The site on this Streptomyces acyl carrier protein posed a mixed chemical problem: a stretch rich in aspartate and glutamate lay beside helices exposing nonpolar side chains. A binder had to cover greasy surface while compensating any charges it took out of water.

Target sequence: MDRAEIEERVINLLAEAVVVPREDVEDLRTDLREDLGVDSMDYVELITVLERDLGQQVEREELAYVRTVGDVVDLVQRLVSRRDAAAGAAAGTNAAADAPATAAG

Starting antibody Fv: VH: EVKLHQSGAELVNPGASVKISCKAPGYSFNTDIFEWVKQRPGHGLEWIGEIILRWEFPNYNEKFKDKATFTADTSSNTAYMQLSSLTSDDSAVYYCAKISSGYWGQGTTVTVSS VL: DIELTQSPSSMYASLGERVTITCKASQDIYNKLNWFQQKPGKSPKTLIYHASNLADGVPSRFSGSGSGQDYSLIISSLEFEDMGIYYCLQKSFFSSTFGGGTKLELK

The two are predicted to dock like this:
């Protein structure tokens, strides 16, 4: 999933979650609190949905840097990268386990 | 009816610290947000801040950032507030609340001796 | 910081009277406004959440309205047990502010 695809999915997710037109969240500089009225409960719910959908946990230290739509995109990009790295490690491990003994290299 | 249980009243000396606990009876919620509120005698309510229990992630009202410190124990669903460098202005009833759930603690009276 | 201006600061009203308490925010708060009742010596009690939703166990004579910067708590027919102090609270991203309170006394 590339950056542009992540941006589109985040914009759609936020527009649905905050119940606003998509154009209100298309600018990545849009502030979650001051421009969209997101509160701490909305924020926790958003993070929980992202964690569930991506199968990755958000660390406490990452929460402090999420203020704008662009920050949410950056967070999702990190979560997708963790998911993809975990999937690649599992696939590599399975491929090595399935490889015949004569497949030296 | 009281839904949150706070620790008991405190009588403390100026310059000391006090730590107030707040526990939700029954069970643990990873997404719980605990909020802290101050009420001095004859005054209105002041929001001190909140902590997201799961991450032990505090947000403070700027007025209280050098006065209050929030911590939590997620295994016991308990939030804590420490008040430091106490003065007579800190004498108040302190409430914890889970405002999204409509739950309030019974309040903890802190009295700073003169 | 978002300021809440609550009006009036105090009032007298008669049993059965319609009572309106207002809360004005310094900026749009997106209906993130709660109303509370506090009786002497008691913890606050949630009446209204998200501007207009009645909390469980709260009598139907209580209602909330408003949007943007302007919000109201309405008691359609005042009862004796409604005496006390009423507060509004705005919720925003990692910050909240109480209004100054309205003391409601029986005339």
């Amino acid at each position: 999933m590339d950056r542009a695809e992540i941006e589109e999915r985040v914009i759609n997710l936020l527009a649905e979650a905050v119940v606003v037109p998509r154009e209100d969240v298309e600018d990545l500089r849009t502030d979650l609190r001051e421009d969209l009225g997101v509160d701490s409960m909305d924020y926790v719910e958003l993070i929980t949905v992202l964690e569930r959908d991506l199968g990755q946990q958000v660390e406490r230290e990452e929460l402090a840097y999420v203020r704008t739509v662009g920050d949410v995109v950056d967070l999702v990009q990190r979560l997708v990268s963790r998911r993809d790295a975990a999937a690649g490690a599992a696939a590599g491990t399975n491929a090595a386990a399935d490889a015949p003994a004569t497949a030296a290299g | 009816e009281v839904k949150l249980h706070q620790s008991g009243a405190e009588l403390v000396n100026p310059g000391a610290s006090v730590k107030i606990s707040c526990k939700a009876p029954g069970y643990s919620f990873n997404t719980d947000i605990f909020e802290w509120v101050k009420q001095r005698p004859g005054h209105g309510l002041e929001w001190i801040g909140e902590i997201i229990l799961r991450w032990e992630f505090p947000n403070y009202n700027e007025k209280f950032k050098d006065k209050a410190t929030f911590t939590a124990d997620t295994s016991s669903n308990t939030a804590y507030m420490q008040l430091s460098s106490l003065t007579s202005d800190d004498s108040a009833v302190y409430y914890c609340a889970k405002i999204s759930s409509g739950y309030w603690g019974q309040g903890t009276t802190v009295t700073v001796s003169s | 910081d978002i300021e809440l201006t609550q009006s009036p600061s105090s009032m007298y009203a008669s049993l059965g009277e319609r009572v309106t308490i207002t809360c004005k925010a310094s900026q749009d708060i997106y209906n993130k406004l709660n109303w509370f009742q506090q009786k002497p010596g008691k913890s606050p009690k949630t009446l209204i959440y998200h501007a207009s939703n009645l909390a469980d166990g709260v009598p139907s004579r209580f209602s909330g309205s408003g949007s943007g910067q302007d919000y109201s708590l309405i008691i359609s027919s005042l009862e004796f047990e409604d005496m006390g102090i009423y507060y509004c609270l705005q919720k925003s991203f990692f910050s909240s502010t109480f209004g100054g309170g309205t003391k409601l006394e029986l005339k």

All structures and binding outcomes here were computed, and none was measured. Binder residues carry H: or L: for the heavy or light chain, and target residues have no prefix. Numbering runs sequentially along each chain.

## L:Lys32Pro

L:Lys32, in CDR-L1, formed salt bridges with Asp39 and Asp42 and a hydrogen bond to the Gly37 backbone. Proline was predicted to leave the binder far less able to bind than the starting design. No reliable pose emerged, probably because proline could replace none of these polar bonds.

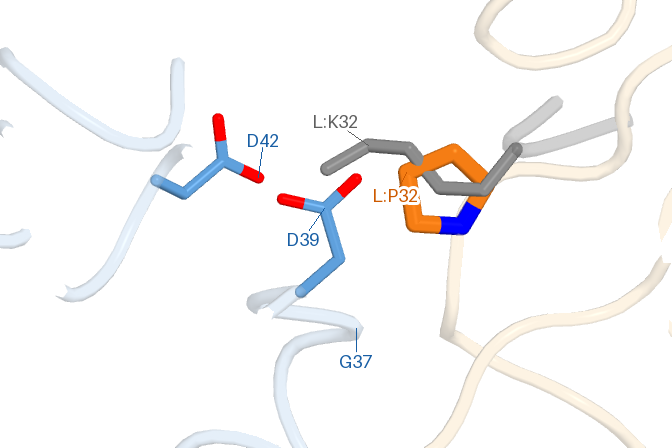
L:Lys32Pro beside Gly37, Asp39 and Asp42, with the old side chain gray, the new one orange and target residues blue. The close-ups each come from a single predicted structure, whose polar contacts are dashed; the text counts only contacts that most of the models share.

## H:Trp55Arg

In CDR-H2, H:Trp55 lay against Val44, Ile47, Arg60 and Leu63 and hydrogen-bonded to the Val58 backbone. Arginine was computed to be strongly affinity-reducing. The complex could not be modelled with confidence. Likely causes were the loss of a broad ring from a largely nonpolar patch and a new positive charge near Arg60.

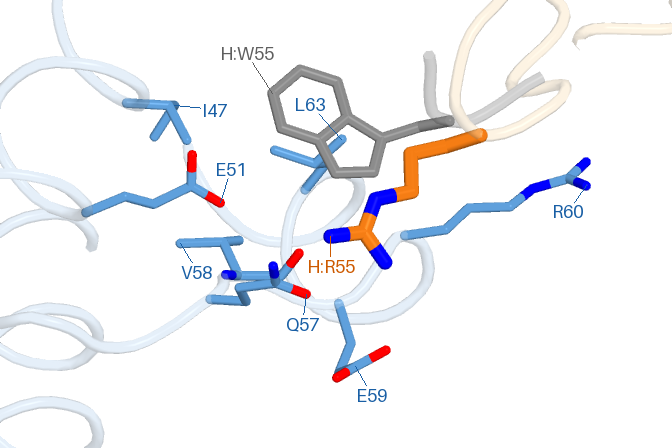
H:Trp55Arg laid onto the earlier design's pose, with Ile47, Val58, Arg60 and Leu63.

## L:Lys32Arg

Arginine kept the charge with which L:Lys32 engaged Asp39 and Asp42, but on a longer side chain. The modelled interface became much weaker, with no dependable pose. Charge alone was apparently insufficient, and the wide guanidinium group may not have fitted where lysine's compact amine did.

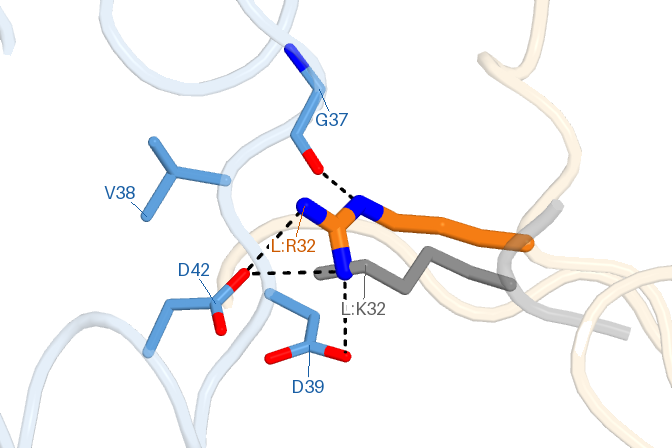
L:Lys32Arg with Gly37, Val38, Asp39 and Asp42.

## H:Ile33Pro

H:Ile33, in CDR-H1, touched Ser40, Met41 and Val44. With proline, predicted affinity fell relative to the starting design. The mutant's placement was uncertain, but proline plausibly lacked the reach to cover this part of the helix and may also have distorted the loop.

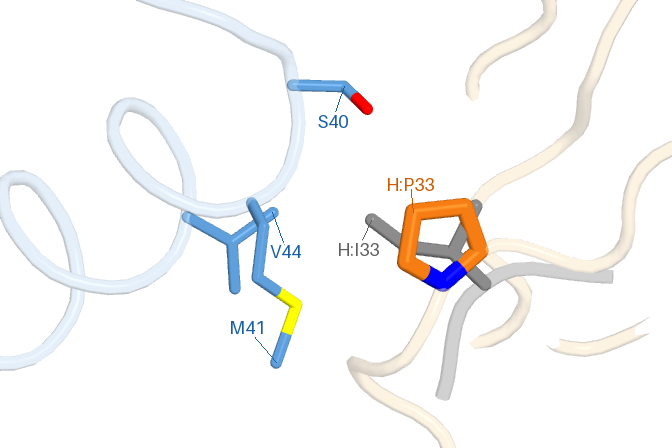
H:Ile33Pro with Ser40, Met41 and Val44.

## H:Pro58Ala

H:Pro58, in CDR-H2, only grazed Arg60. The alanine mutant was expected to bind about as well as the starting design, and was not kept. Alanine made no lasting contact, and the hydrogen bond from the H:Glu56 backbone to Arg60 disappeared. Neither that bond nor the proline ring therefore seemed essential.

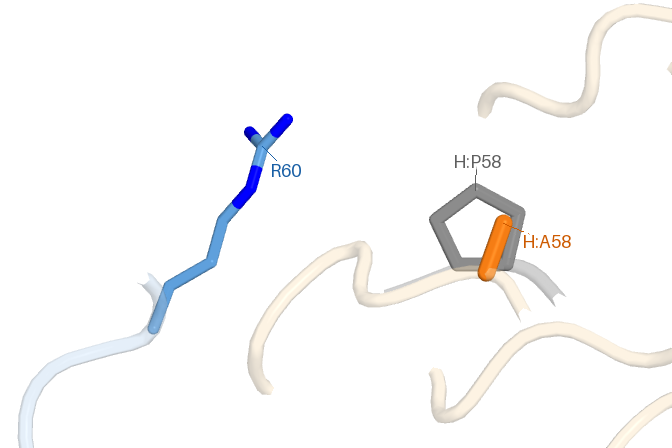
H:Pro58Ala beside Arg60.

## H:Ile52Asn

H:Ile52, in CDR-H2, rested on Val44. Asparagine was predicted to reduce affinity sharply, and no convincing complex formed in the model. Although similar in size, its amide would presumably have given up water without finding a hydrogen-bond partner on valine's side chain.

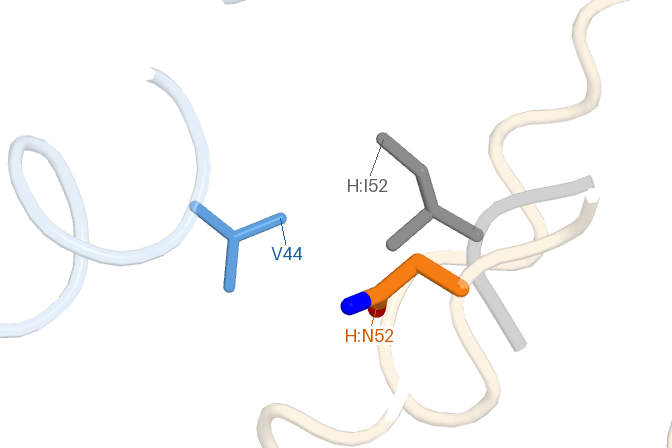
H:Ile52Asn beside Val44.

## L:Tyr30Phe

L:Tyr30, in CDR-L1, lay across Asp35, Leu36 and Gly37 and hydrogen-bonded to the Asp35 backbone. With phenylalanine the predicted interface became stronger, making this the best design so far. The ring retained all three packing partners without the hydrogen bond, suggesting that the hydroxyl had not repaid the cost of leaving water.

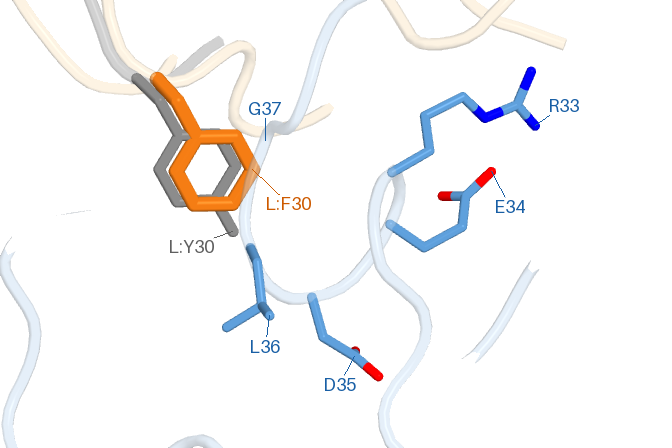
L:Tyr30Phe along the stretch from Arg33 to Gly37.

## H:Phe57Ser

H:Phe57, in CDR-H2, covered Leu63 and Ala64. With serine, computed affinity fell far below that of the best design so far. No trustworthy pose was found; a small polar side chain probably left these nonpolar residues uncovered.

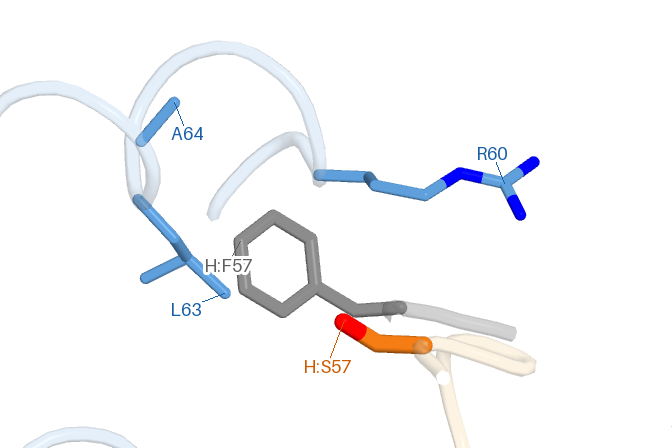
H:Phe57Ser with Arg60, Leu63 and Ala64.

## L:Lys32Gly

Glycine removed the side chain linking L:Lys32 to Gly37, Asp39 and Asp42. The mutant was predicted to be much less able to bind, and its pose was unresolved. Together with proline and arginine, this pointed to a need for both lysine's charge and its shape.

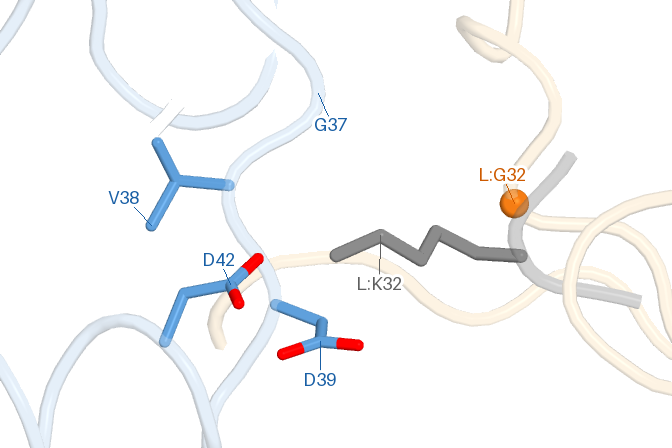
L:Lys32Gly with Gly37, Val38, Asp39 and Asp42.

## L:Ala55Glu

L:Ala55, in CDR-L2, had no consistent contact with the target. Glutamate was computed to be affinity-enhancing and was carried forward with L:Tyr30Phe. It made no consistent contact either, so the contacts did not explain the gain.

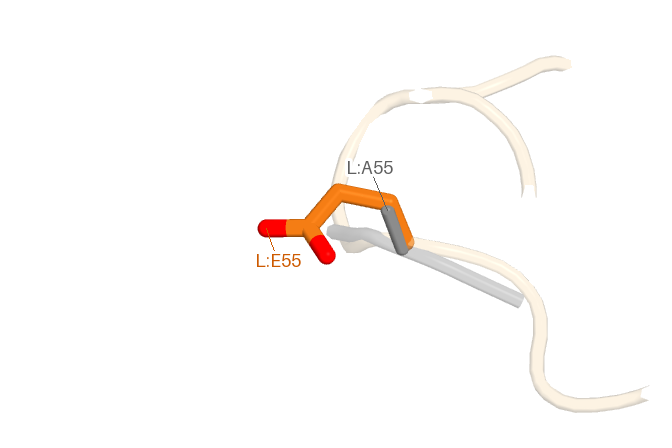
L:Ala55Glu, with no target residue close enough to be drawn.

## H:Thr31Phe

In the best design so far, H:Thr31 of CDR-H1 lightly brushed Met41 and Val44. Under phenylalanine, the modelled interface became weaker. The ring did settle against Val44, so added contact was no guarantee of improvement. Its bulk may have been awkward here, though the contacts showed no clear cause.

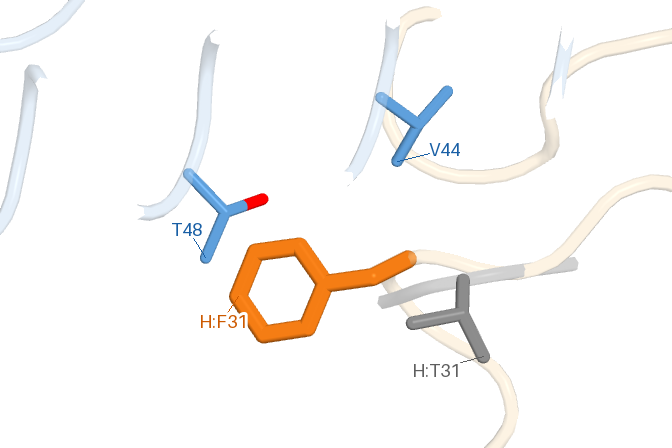
H:Thr31Phe with Val44 and Thr48.

## H:Ile33Val

Valine trimmed one carbon from H:Ile33, which now sat against Ser40 and Met41. Predicted affinity fell. Valine kept both contacts, while a hydrogen bond to Ser40 shifted from the backbone of L:Phe94 to that of L:Phe93. As with proline, shorter reach may have loosened the fit against the helix.

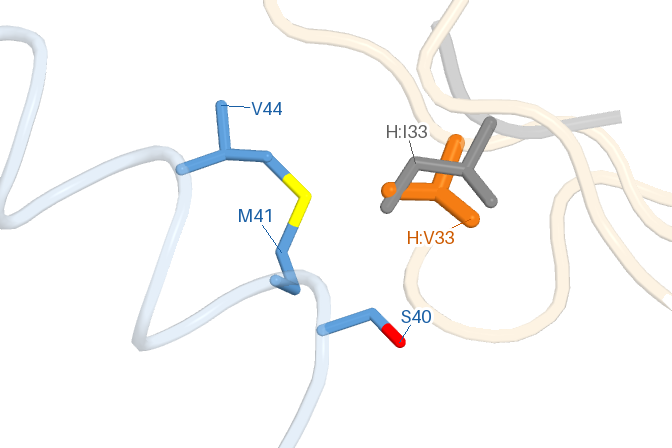
H:Ile33Val with Ser40, Met41 and Val44.

## L:Phe30Gln

L:Phe30 spread over Asp35, Leu36 and Gly37. Glutamine was expected to leave the binder far less able to bind, and gave no credible pose. Despite the acidic surroundings, this position seemed to call for a flat nonpolar face, which a flexible amide could not supply.

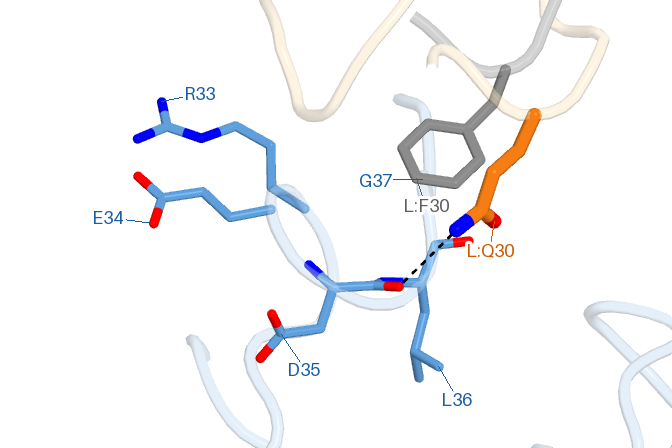
L:Phe30Gln along the stretch from Arg33 to Gly37.

## H:Pro58Arg

This mutation put a long, charged side chain where H:Pro58 skimmed Arg60. It was predicted to be severely affinity-reducing, and the binder could not be placed reliably. Since alanine had been tolerated, arginine's bulk or repulsion from Arg60 was a likelier cause than the loss of proline.

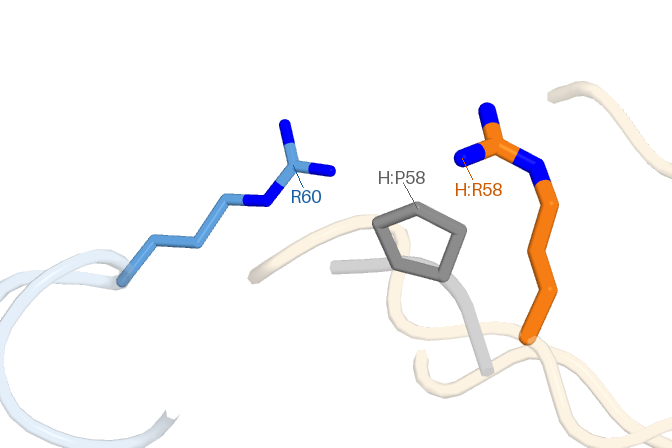
H:Pro58Arg beside Arg60.

## L:Lys91Tyr

L:Lys91, in CDR-L3, made only marginal contact with Asp39. With tyrosine the computed interface became stronger, and the mutation was kept. Tyrosine packed against Asp39. The lysine had formed no salt bridge there, so exchanging a poorly paired charge for a packing surface probably helped.

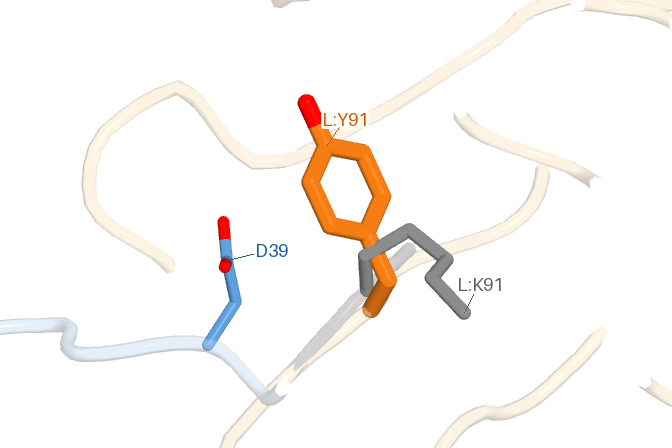
L:Lys91Tyr beside Asp39.

## L:Phe93Leu

L:Phe93, in CDR-L3, now contacted the target's Leu32, Arg33, Tyr43 and Val66, and shared a backbone-to-backbone hydrogen bond with Val38. With leucine, predicted affinity rose, giving a new best design so far. Leucine retained Arg33, Tyr43 and the Val38 bond, lost Leu32 and Val66, and gained Asp39. The smaller side chain may have let the loop seat more comfortably.

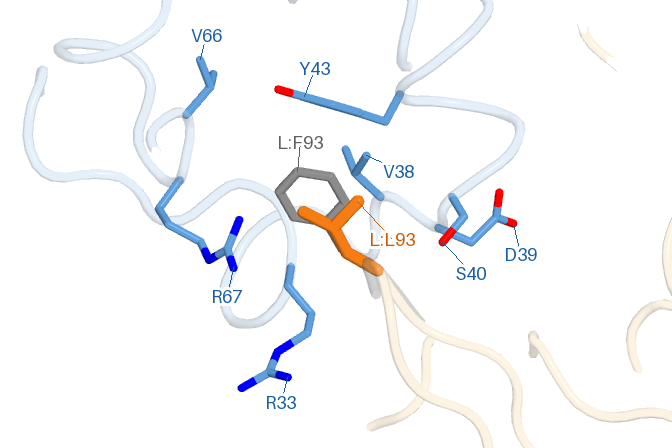
L:Phe93Leu with Arg33, Val38, Asp39, Tyr43 and Val66.

## H:Arg54Thr

H:Arg54, in CDR-H2, formed a salt bridge with Glu51. The threonine mutant was predicted to be far less able to bind than the best design so far. It had no well-defined pose, most likely because a short, neutral side chain could not replace that charge pair.

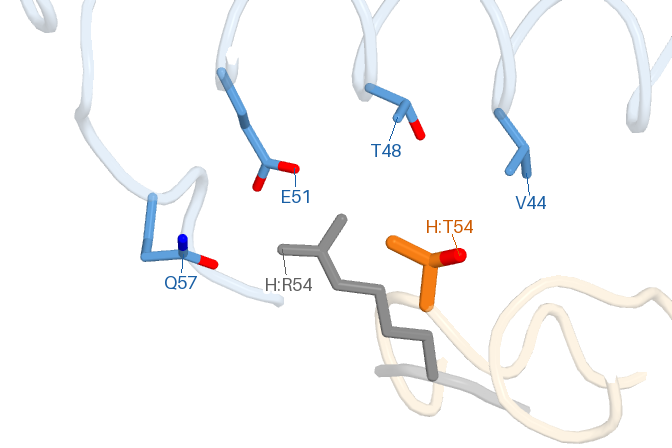
H:Arg54Thr laid onto the earlier design's pose, with Val44, Thr48, Glu51 and Gln57.

## The resulting design

The best design overall combined L:Tyr30Phe/L:Ala55Glu/L:Lys91Tyr/L:Phe93Leu with an unchanged heavy chain. It was predicted to bind far better than the starting design, and its interface was modelled with confidence.

Final sequence: VH: EVKLHQSGAELVNPGASVKISCKAPGYSFNTDIFEWVKQRPGHGLEWIGEIILRWEFPNYNEKFKDKATFTADTSSNTAYMQLSSLTSDDSAVYYCAKISSGYWGQGTTVTVSS VL: DIELTQSPSSMYASLGERVTITCKASQDIFNKLNWFQQKPGKSPKTLIYHASNLEDGVPSRFSGSGSGQDYSLIISSLEFEDMGIYYCLQYSLFSSTFGGGTKLELK

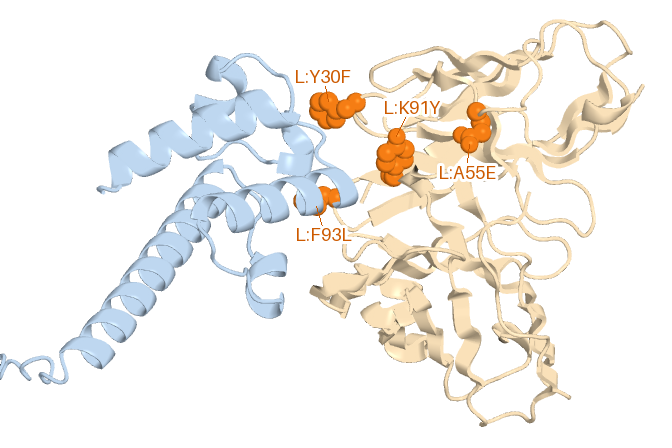
The whole final complex, with the target pale blue, the binder pale orange and side chains that differ from the start as orange spheres.

On the heavy chain, the predictions favored nonpolar cover for the helices: H:Ile33 on Ser40 and Met41, H:Ile52 on Val44, and the rings of H:Trp55 and H:Phe57 around Ile47, Leu63 and Ala64. They favored positive charge where it had a definite partner, with H:Arg54 at Glu51 and L:Lys32 at Asp39 and Asp42.

Elsewhere on the light chain, they preferred packing even along the acidic stretch, through L:Phe30, L:Tyr91 and L:Leu93, the last keeping its backbone bond to Val38. L:Glu55 was favored for reasons that remained unclear. The changes to avoid, on these predictions, were polar replacements at the nonpolar contacts, a shorter side chain at H:Ile33, a bulky ring at H:Thr31, arginine next to Arg60, and disturbing either salt-bridging residue, even by exchanging lysine for arginine.